Mutations in a minibinder designed against endoribonuclease YbeY

Target, YbeY from Actinomycetota: MTIEITNRSGQLVPSDKCLSLLTYAYGKLELHPDCDLNLTFIDDKEMQELHIKWMDLPGSTDVLSFPMDMPESGDDPVTLGDIVISPRFAEDQATKAGHSINHEIFILATHGLLHILGYDHEDIEDEGVMFALQETIVSEWEEMQ

Starting binder, 63 residues: MRRPAVVHRDKERDVYYVFFEHGHTLSAKRFTPEEFRAFLAKHGIPYSSLRFDENDRAKIYIR

The predicted pose of the binder on its target:
């Protein structure tokens, strides 16, 4: 199993749909289908602890992404990294944005994958490229559901 | 305008992870030593200015 999804958040999360979304994203991004990726849902307390661990500051985040190996154009698959999502904090963002918690989770999972692959939003041009790709992947996948 | 980022040095793998926060998302970028030196140079940060603590962490400020 190349994409592994673990839920220890204590909430219901759309794990099967996230697997389907990330599988679609692999094809769109031309990733080797055997690249390993981990997606873990955690509660808000654990996410707050991770924020302190990595940033040495109090706070919280909806998604944390941690890259491992950078994929190359060769035939060999790699371990891409870890995506960690707090569905509780994602719910707060979904309410503010006026869409479902599942849609927010789809956005965050895709966002985390793009960060693992080296996309960023350090400036406005990079931000535009990354967010446009994110929106394309999620919207295309959702139209197929 | 400068944003904080946290560098984590992994001596065993000979790599650096730099953690960035944007709004409600936190992400890391993985750098080889050569890539990390280039990253620091891009942001005008001398490597000698880094102060790694006992957990191999250092705070920097980037654009």

The site centres on a target strand running from Val63 to Pro67. Around it lie a helix bearing His51, Trp54 and Met55, and a polar region containing His111, His115, Asp120, His121 and Glu122. The binder's third strand pairs with the target strand through backbone hydrogen bonds from binder Leu26 and Ala28, while its first and second strands supply further side-chain contacts.

All structures and binding outcomes described here are computational predictions, and none has been measured. Each mutant is made from, and compared with, the best binder so far, called the template. Mutations are always in the binder.

(1) Mutating phenylalanine 20 to proline and histidine 24 to asparagine is predicted to weaken binding greatly. In the template, Phe20 on the second strand only grazes target Glu122, while His24 in the following loop hydrogen-bonds through its backbone to target Thr61 and Asp62 and rests against Gln93. The mutant cannot be placed reliably on the target. Proline, which lacks a backbone NH, may disrupt the strand, but the two effects are not separated.

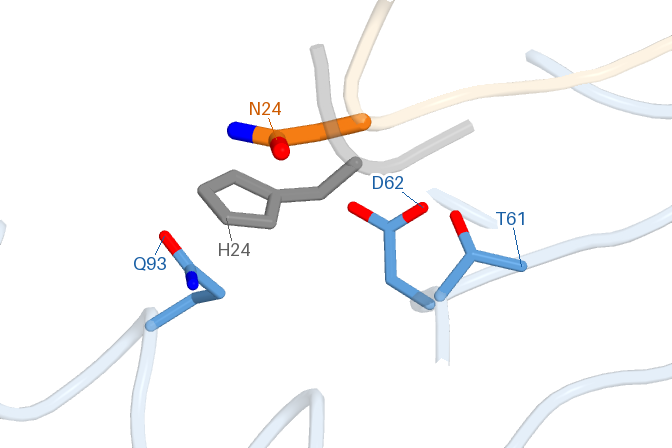
Binder histidine 24 to asparagine, with the old side chain in gray, the new one in orange, and target Thr61, Asp62 and Gln93 in blue. The close-ups each come from a single predicted structure, whose polar contacts are dashed; a bond that most other predictions lack is treated as absent in the text.

(2) With tyrosine 17 to histidine and alanine 28 to leucine, the modelled interface deteriorates sharply. Tyr17, on the second strand, originally lies against target Phe66, and Ala28 pairs with the backbone of target Ser65 and touches Pro67. No dependable binding mode emerges for the mutant. Leucine may crowd the paired strands, or histidine may suit Phe66 less well.

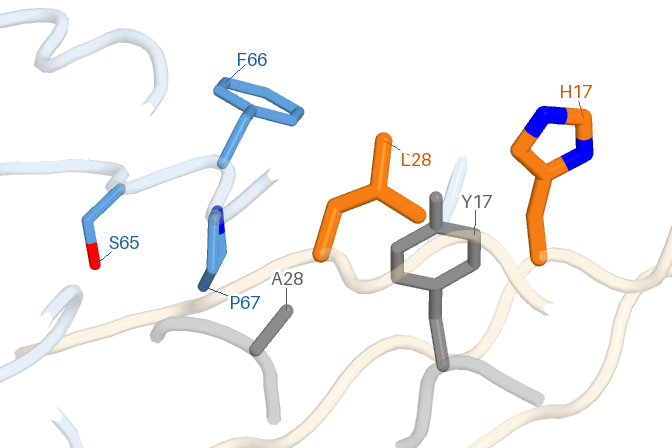
Binder alanine 28 to leucine and tyrosine 17 to histidine, with target Ser65, Phe66 and Pro67.

(3) Tyrosine 17 to phenylalanine, together with lysine 29 to isoleucine, gives a poorer predicted binder. Position 17 loses its contact with target Phe66, and position 29, on the third strand, loses its salt bridge to target Asp120. Both new side chains make only marginal contact, and a new hydrogen bond from binder His22 to target Glu127 does not compensate. Either loss could be responsible.

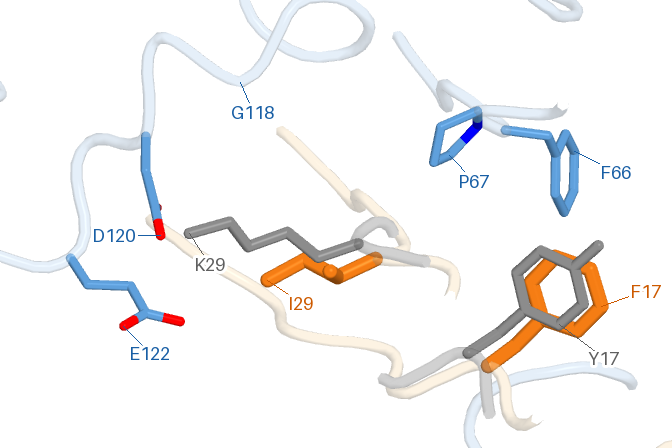
Binder lysine 29 to isoleucine and tyrosine 17 to phenylalanine, with target Phe66, Pro67, Asp120 and Glu122.

(4) For leucine 26 to glycine with arginine 30 to glutamate, the predicted effect is strongly negative. In the template's third strand, Leu26 nestles among target Met55, Thr61 and Leu64, while Arg30 lies along target Pro67 and Met68 and hydrogen-bonds to the Met68 backbone. The mutant has no reliable docked position. It removes a hydrophobic side chain and reverses a charge at once, so this comparison cannot apportion the damage.

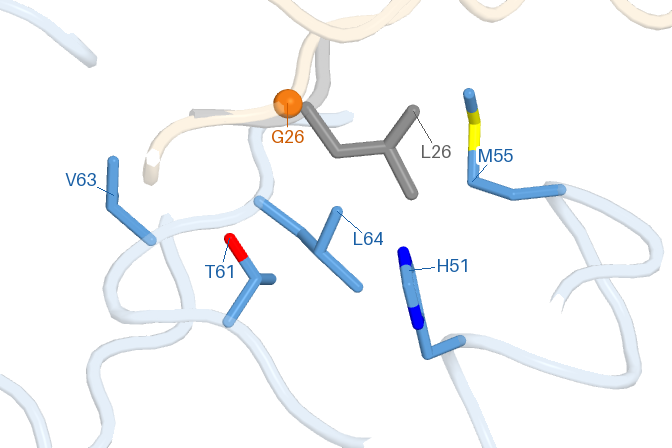
Binder leucine 26 to glycine, with target His51, Met55, Thr61, Val63 and Leu64.

(5) Threonine 25 to serine leaves predicted binding about the same, and the template is kept. Thr25, on the third strand, contacts target Val63 and His111 and makes a backbone hydrogen bond to Thr61. Serine, a methyl group smaller, replaces these with a hydrogen bond to His111, apparently an even exchange.

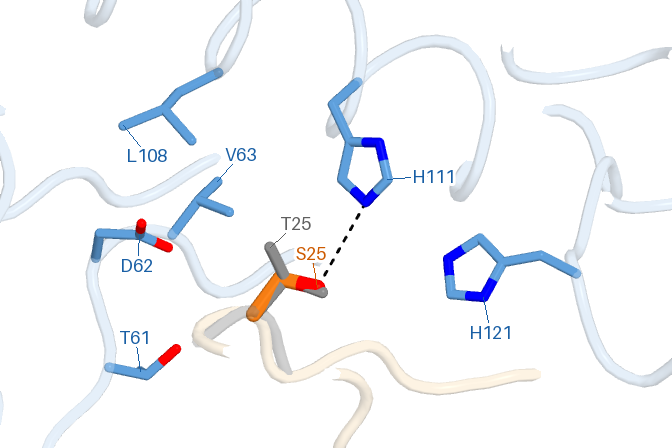
Binder threonine 25 to serine, near target Thr61, Val63 and His111.

(6) Leucine 26 to glycine alone is predicted to weaken binding. Backbone pairing with target Val63 and Ser65 survives, but the position loses its contacts with Met55, Thr61 and Leu64. Binder Phe19 now reaches target Met55 and binder Glu21 hydrogen-bonds to target Thr61, without making up the difference. The decline is milder than in mutant 4, suggesting that the glutamate at position 30 does additional harm there.

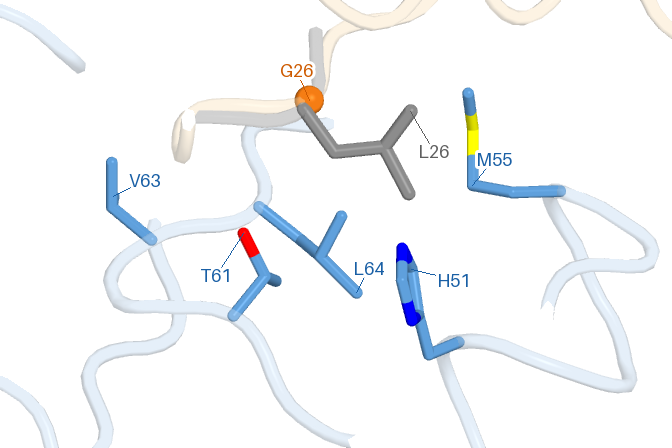
Binder leucine 26 to glycine, beside target Met55, Thr61, Val63 and Leu64.

(7) Glutamate 21 to glutamine has a neutral predicted effect and is not retained. This second-strand position keeps its hydrogen bond to target His51, although it no longer sits closely against the ring. Since an uncharged amide serves about as well as the carboxylate, the negative charge appears dispensable.

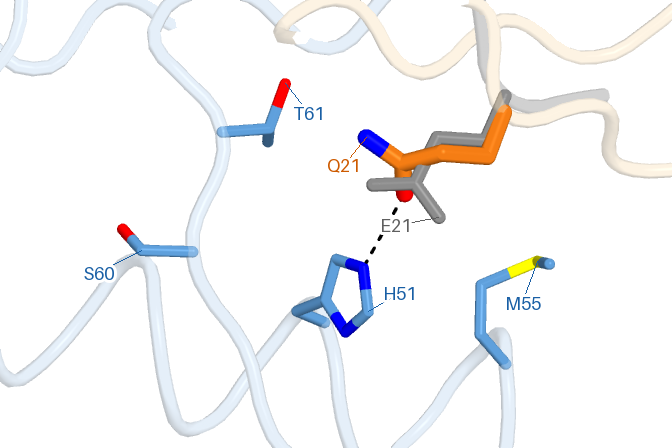
Binder glutamate 21 to glutamine, with target His51, Met55, Ser60 and Thr61.

(8) Changing phenylalanine 19 to methionine yields a comparable predicted binder, so the template stands. From the second strand, Phe19 meets target Trp54, Leu64 and Phe66. Methionine keeps both aromatic partners but loses Leu64, which suggests that a flexible hydrophobic chain can stand in for the ring on this patch.

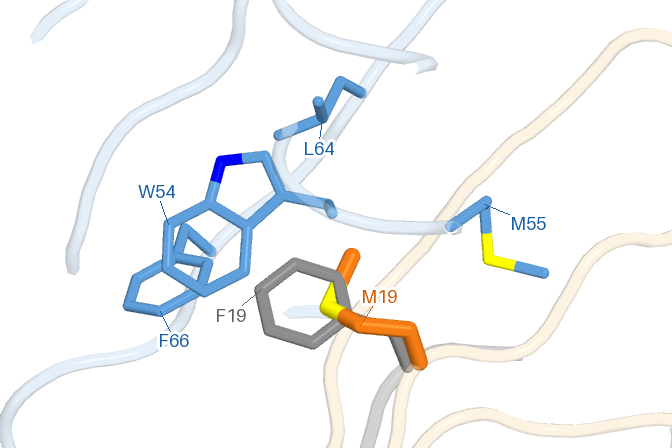
Binder phenylalanine 19 to methionine, with target Trp54, Met55, Leu64 and Phe66.

(9) Serine 27 to tyrosine is predicted to strengthen binding, and this mutant becomes the template. Ser27, on the third strand, touches and hydrogen-bonds to target His115. Tyrosine gives up that bond but spreads across His115, Asp120 and His121. The gain probably comes from covering more surface, as even polar histidines offer flat faces to an aromatic ring.

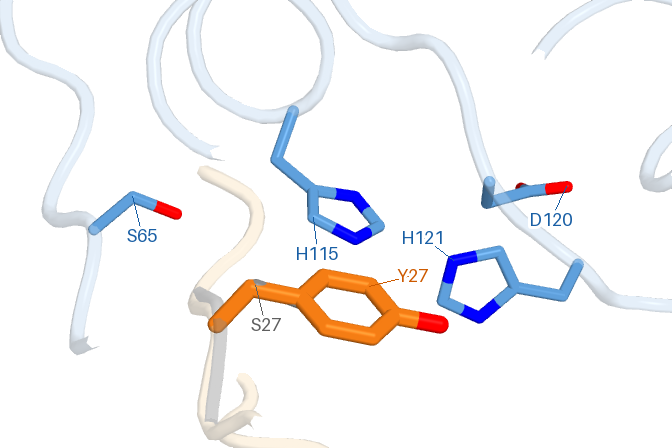
Binder serine 27 to tyrosine, with target Ser65, His115, Asp120 and His121.

(10) When histidine 24 is changed to tyrosine, the modelled interface deteriorates. The loop residue keeps its backbone bond to target Asp62 and its contact with Gln93, and it additionally reaches Phe89. However, its backbone bond to target Thr61 disappears, and binder Tyr17 parts from target Phe66. The larger ring may shift how the binder sits, at a cost exceeding the local gain.

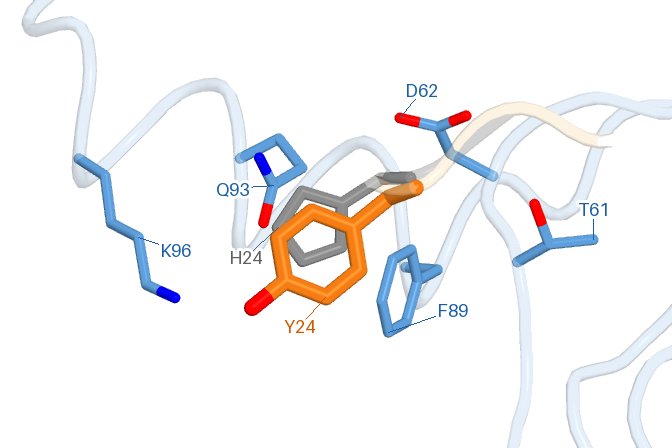
Binder histidine 24 to tyrosine, with target Thr61, Asp62, Phe89 and Gln93.

(11) Phenylalanine 39 to tyrosine, combined with arginine 57 to lysine, gives a better predicted binder, and both mutations enter the template. Phe39, in the binder's helix, scarcely reaches target Glu122, whereas tyrosine rests against it and forms a hydrogen bond. On the fourth strand, Lys57 preserves the salt bridge that Arg57 makes with target Asp56 in the outgoing template, and adds closer contact. Binder Asp53 also comes near Asp56, a potentially repulsive pairing. The new hydrogen bond is a plausible source of the gain, but this mutant does not isolate it.

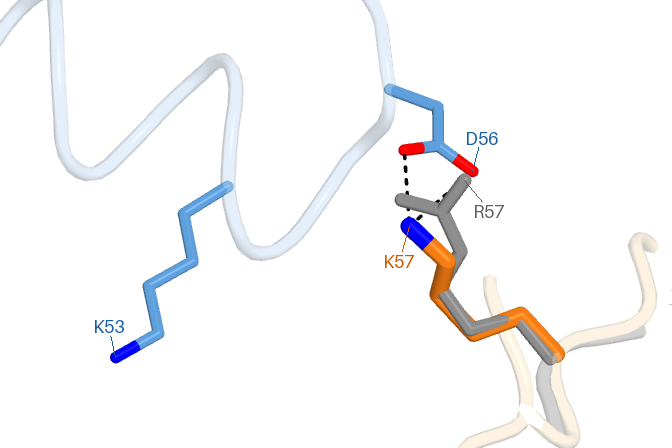
Binder arginine 57 to lysine, with target Lys53 and Asp56.

(12) Leucine 26 to tryptophan has a negative predicted effect. Tryptophan maintains the strand pairing and leucine's partners, and extends to target Met47, Leu50, His51 and Trp54. Elsewhere, binder Phe19 and His24 gain contacts with target Met55 and Phe89, respectively, while binder Asp53 and Lys57 ease away from target Asp56. These contacts do not readily explain the decline, though the indole may be too bulky to fit without strain.

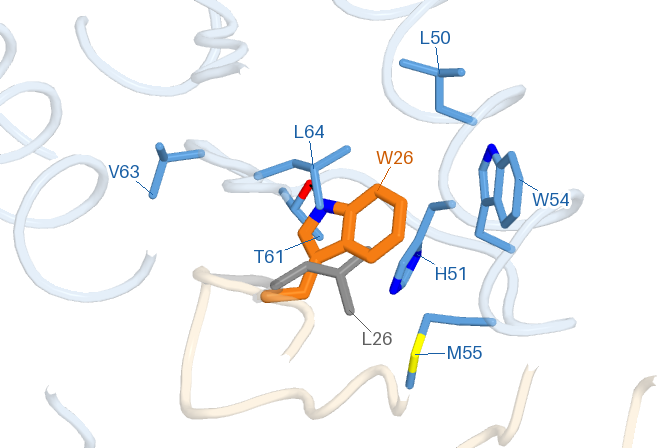
Binder leucine 26 to tryptophan, among target Leu50, His51, Trp54, Met55, Thr61 and Leu64.

(13) Lysine 59 to isoleucine makes little difference to predicted binding and is not carried forward. Lys59, on the fourth strand, only brushes target Leu57, and isoleucine finds no consistent partner. Binder Leu26 gains contact with target His51 while binder Lys57 fits less closely against target Asp56. Position 59 appears peripheral in this template.

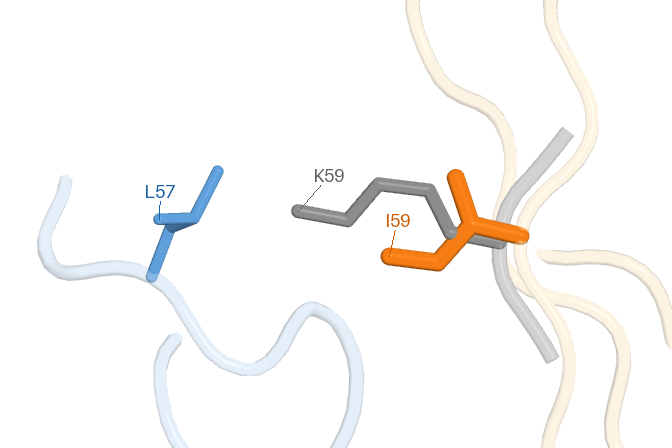
Binder lysine 59 to isoleucine, with target Leu57.

(14) Leucine 26 to lysine produces a far poorer predicted binder. Leucine's seat among target Met55, Thr61 and Leu64 is largely nonpolar, and with lysine no trustworthy arrangement of the complex is found. Burying a charge there is probably costly. Taken with glycine and tryptophan, this points to a need for a medium-sized hydrophobic side chain.

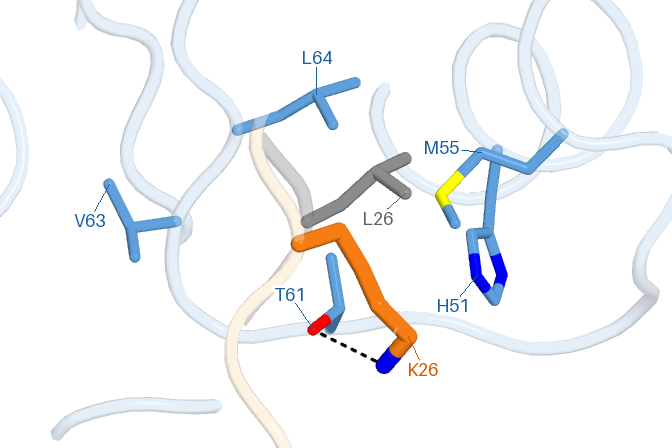
Binder leucine 26 to lysine, with target His51, Met55, Thr61 and Leu64.

(15) Glutamate 21 to phenylalanine is predicted to weaken binding severely. The ring still touches target His51 but cannot preserve the hydrogen bond, and a new contact between binder His24 and target Phe89 does not offset the change. Because glutamine retains the bond and is tolerated, a polar partner for His51 seems important, although the ring's bulk may also contribute.

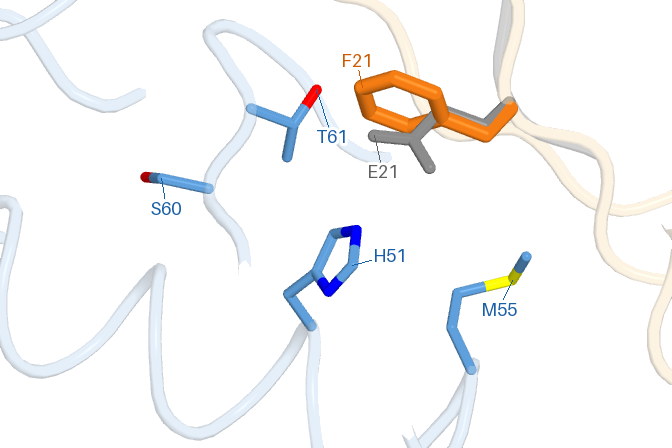
Binder glutamate 21 to phenylalanine, with target His51, Met55, Ser60 and Thr61.

(16) With proline 4 to arginine, the modelled interface improves, and the mutant becomes the template. Pro4, on the first strand, makes only glancing contact with target Met55. Arginine hydrogen-bonds to the Met55 backbone and lies along target Leu57, so its reach and donor groups probably extend the interface. Binder His24, Leu26 and Arg30 also gain contacts with target Phe89, His51 and Pro67, respectively, while binder Lys42 loses its salt bridge to target Glu122.

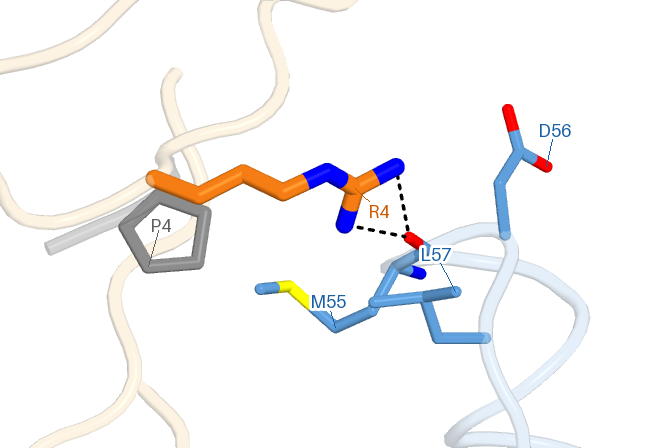
Binder proline 4 to arginine, with target Met55, Asp56 and Leu57.

(17) Reverting lysine 57 to arginine leaves the modelled interface about as good, and lysine stays. Both residues lie against target Asp56 and form a salt bridge with it, although binder Leu26 loses contact with target His51 in the mutant. This equivalence suggests that Tyr39 accounts for the gain in mutant 11, with the caveat that the template has since changed.

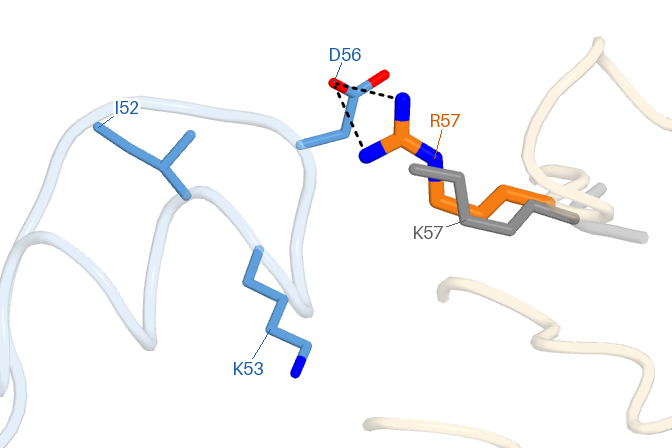
Binder lysine 57 to arginine, with target Ile52, Lys53 and Asp56.

(18) For tyrosine 27 to alanine, the predicted effect is negative. In this template, tyrosine spans target His115 and His121, whereas alanine reaches only His115. The salt bridge from binder Lys42 to target Glu122 returns but does not make up the loss. Serine and alanine both fall short of tyrosine, supporting the inference that this position benefits from covering both histidines.

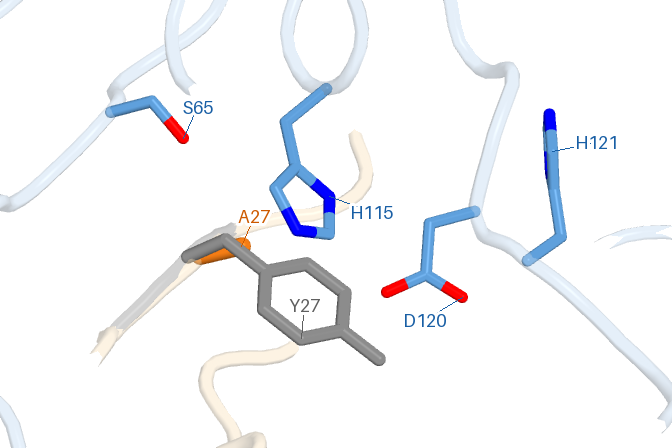
Binder tyrosine 27 to alanine, with target Ser65, His115, Asp120 and His121.

The best design is mutant 16, which carries proline 4 to arginine, serine 27 to tyrosine, phenylalanine 39 to tyrosine and arginine 57 to lysine. It is a far better predicted binder than the starting design, and its interface is modelled with confidence.

Final binder: MRRRAVVHRDKERDVYYVFFEHGHTLYAKRFTPEEFRAYLAKHGIPYSSLRFDENDKAKIYIR

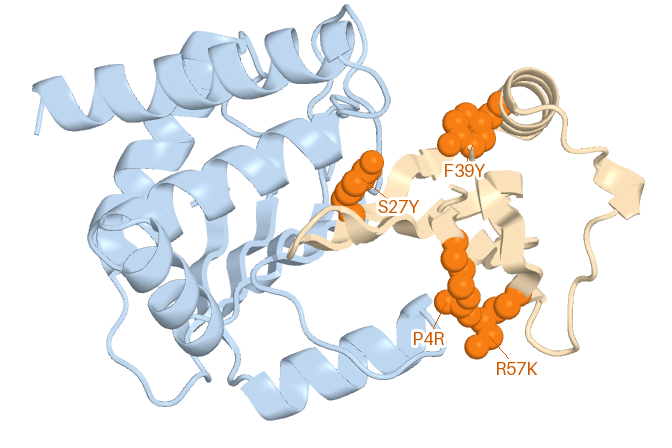
The final complex, with the target in pale blue, the binder in pale orange, and side chains that differ from the start as orange spheres.

Against this target, the predictions favor a binder strand that pairs with target Val63 and Ser65 and carries well-fitted side chains. At binder position 26 they prefer leucine, facing target Met55 and Leu64, and at position 27 a tyrosine that spans target His115 and His121. On the neighbouring strand, position 19 accepts phenylalanine or methionine against target Trp54 and Phe66, while position 21 calls for a hydrogen-bonding partner for target His51, either glutamate or glutamine. Position 25 accepts threonine or serine. Around this core, the predictions favor arginine at position 4 to reach the target Met55 backbone and probably tyrosine at position 39 for target Glu122, with lysine or arginine at position 57 serving equally opposite target Asp56.

The predictions disfavor glycine, tryptophan or lysine at binder position 26, phenylalanine at 21, tyrosine at 24 and small residues at 27. With less certainty, because the evidence comes from paired mutations, they also caution against proline in the second strand and against disturbing binder Tyr17, Ala28, Lys29 or Arg30. Added contact alone does not ensure better predicted binding: the side chain must also suit the size and polarity of the surface it meets.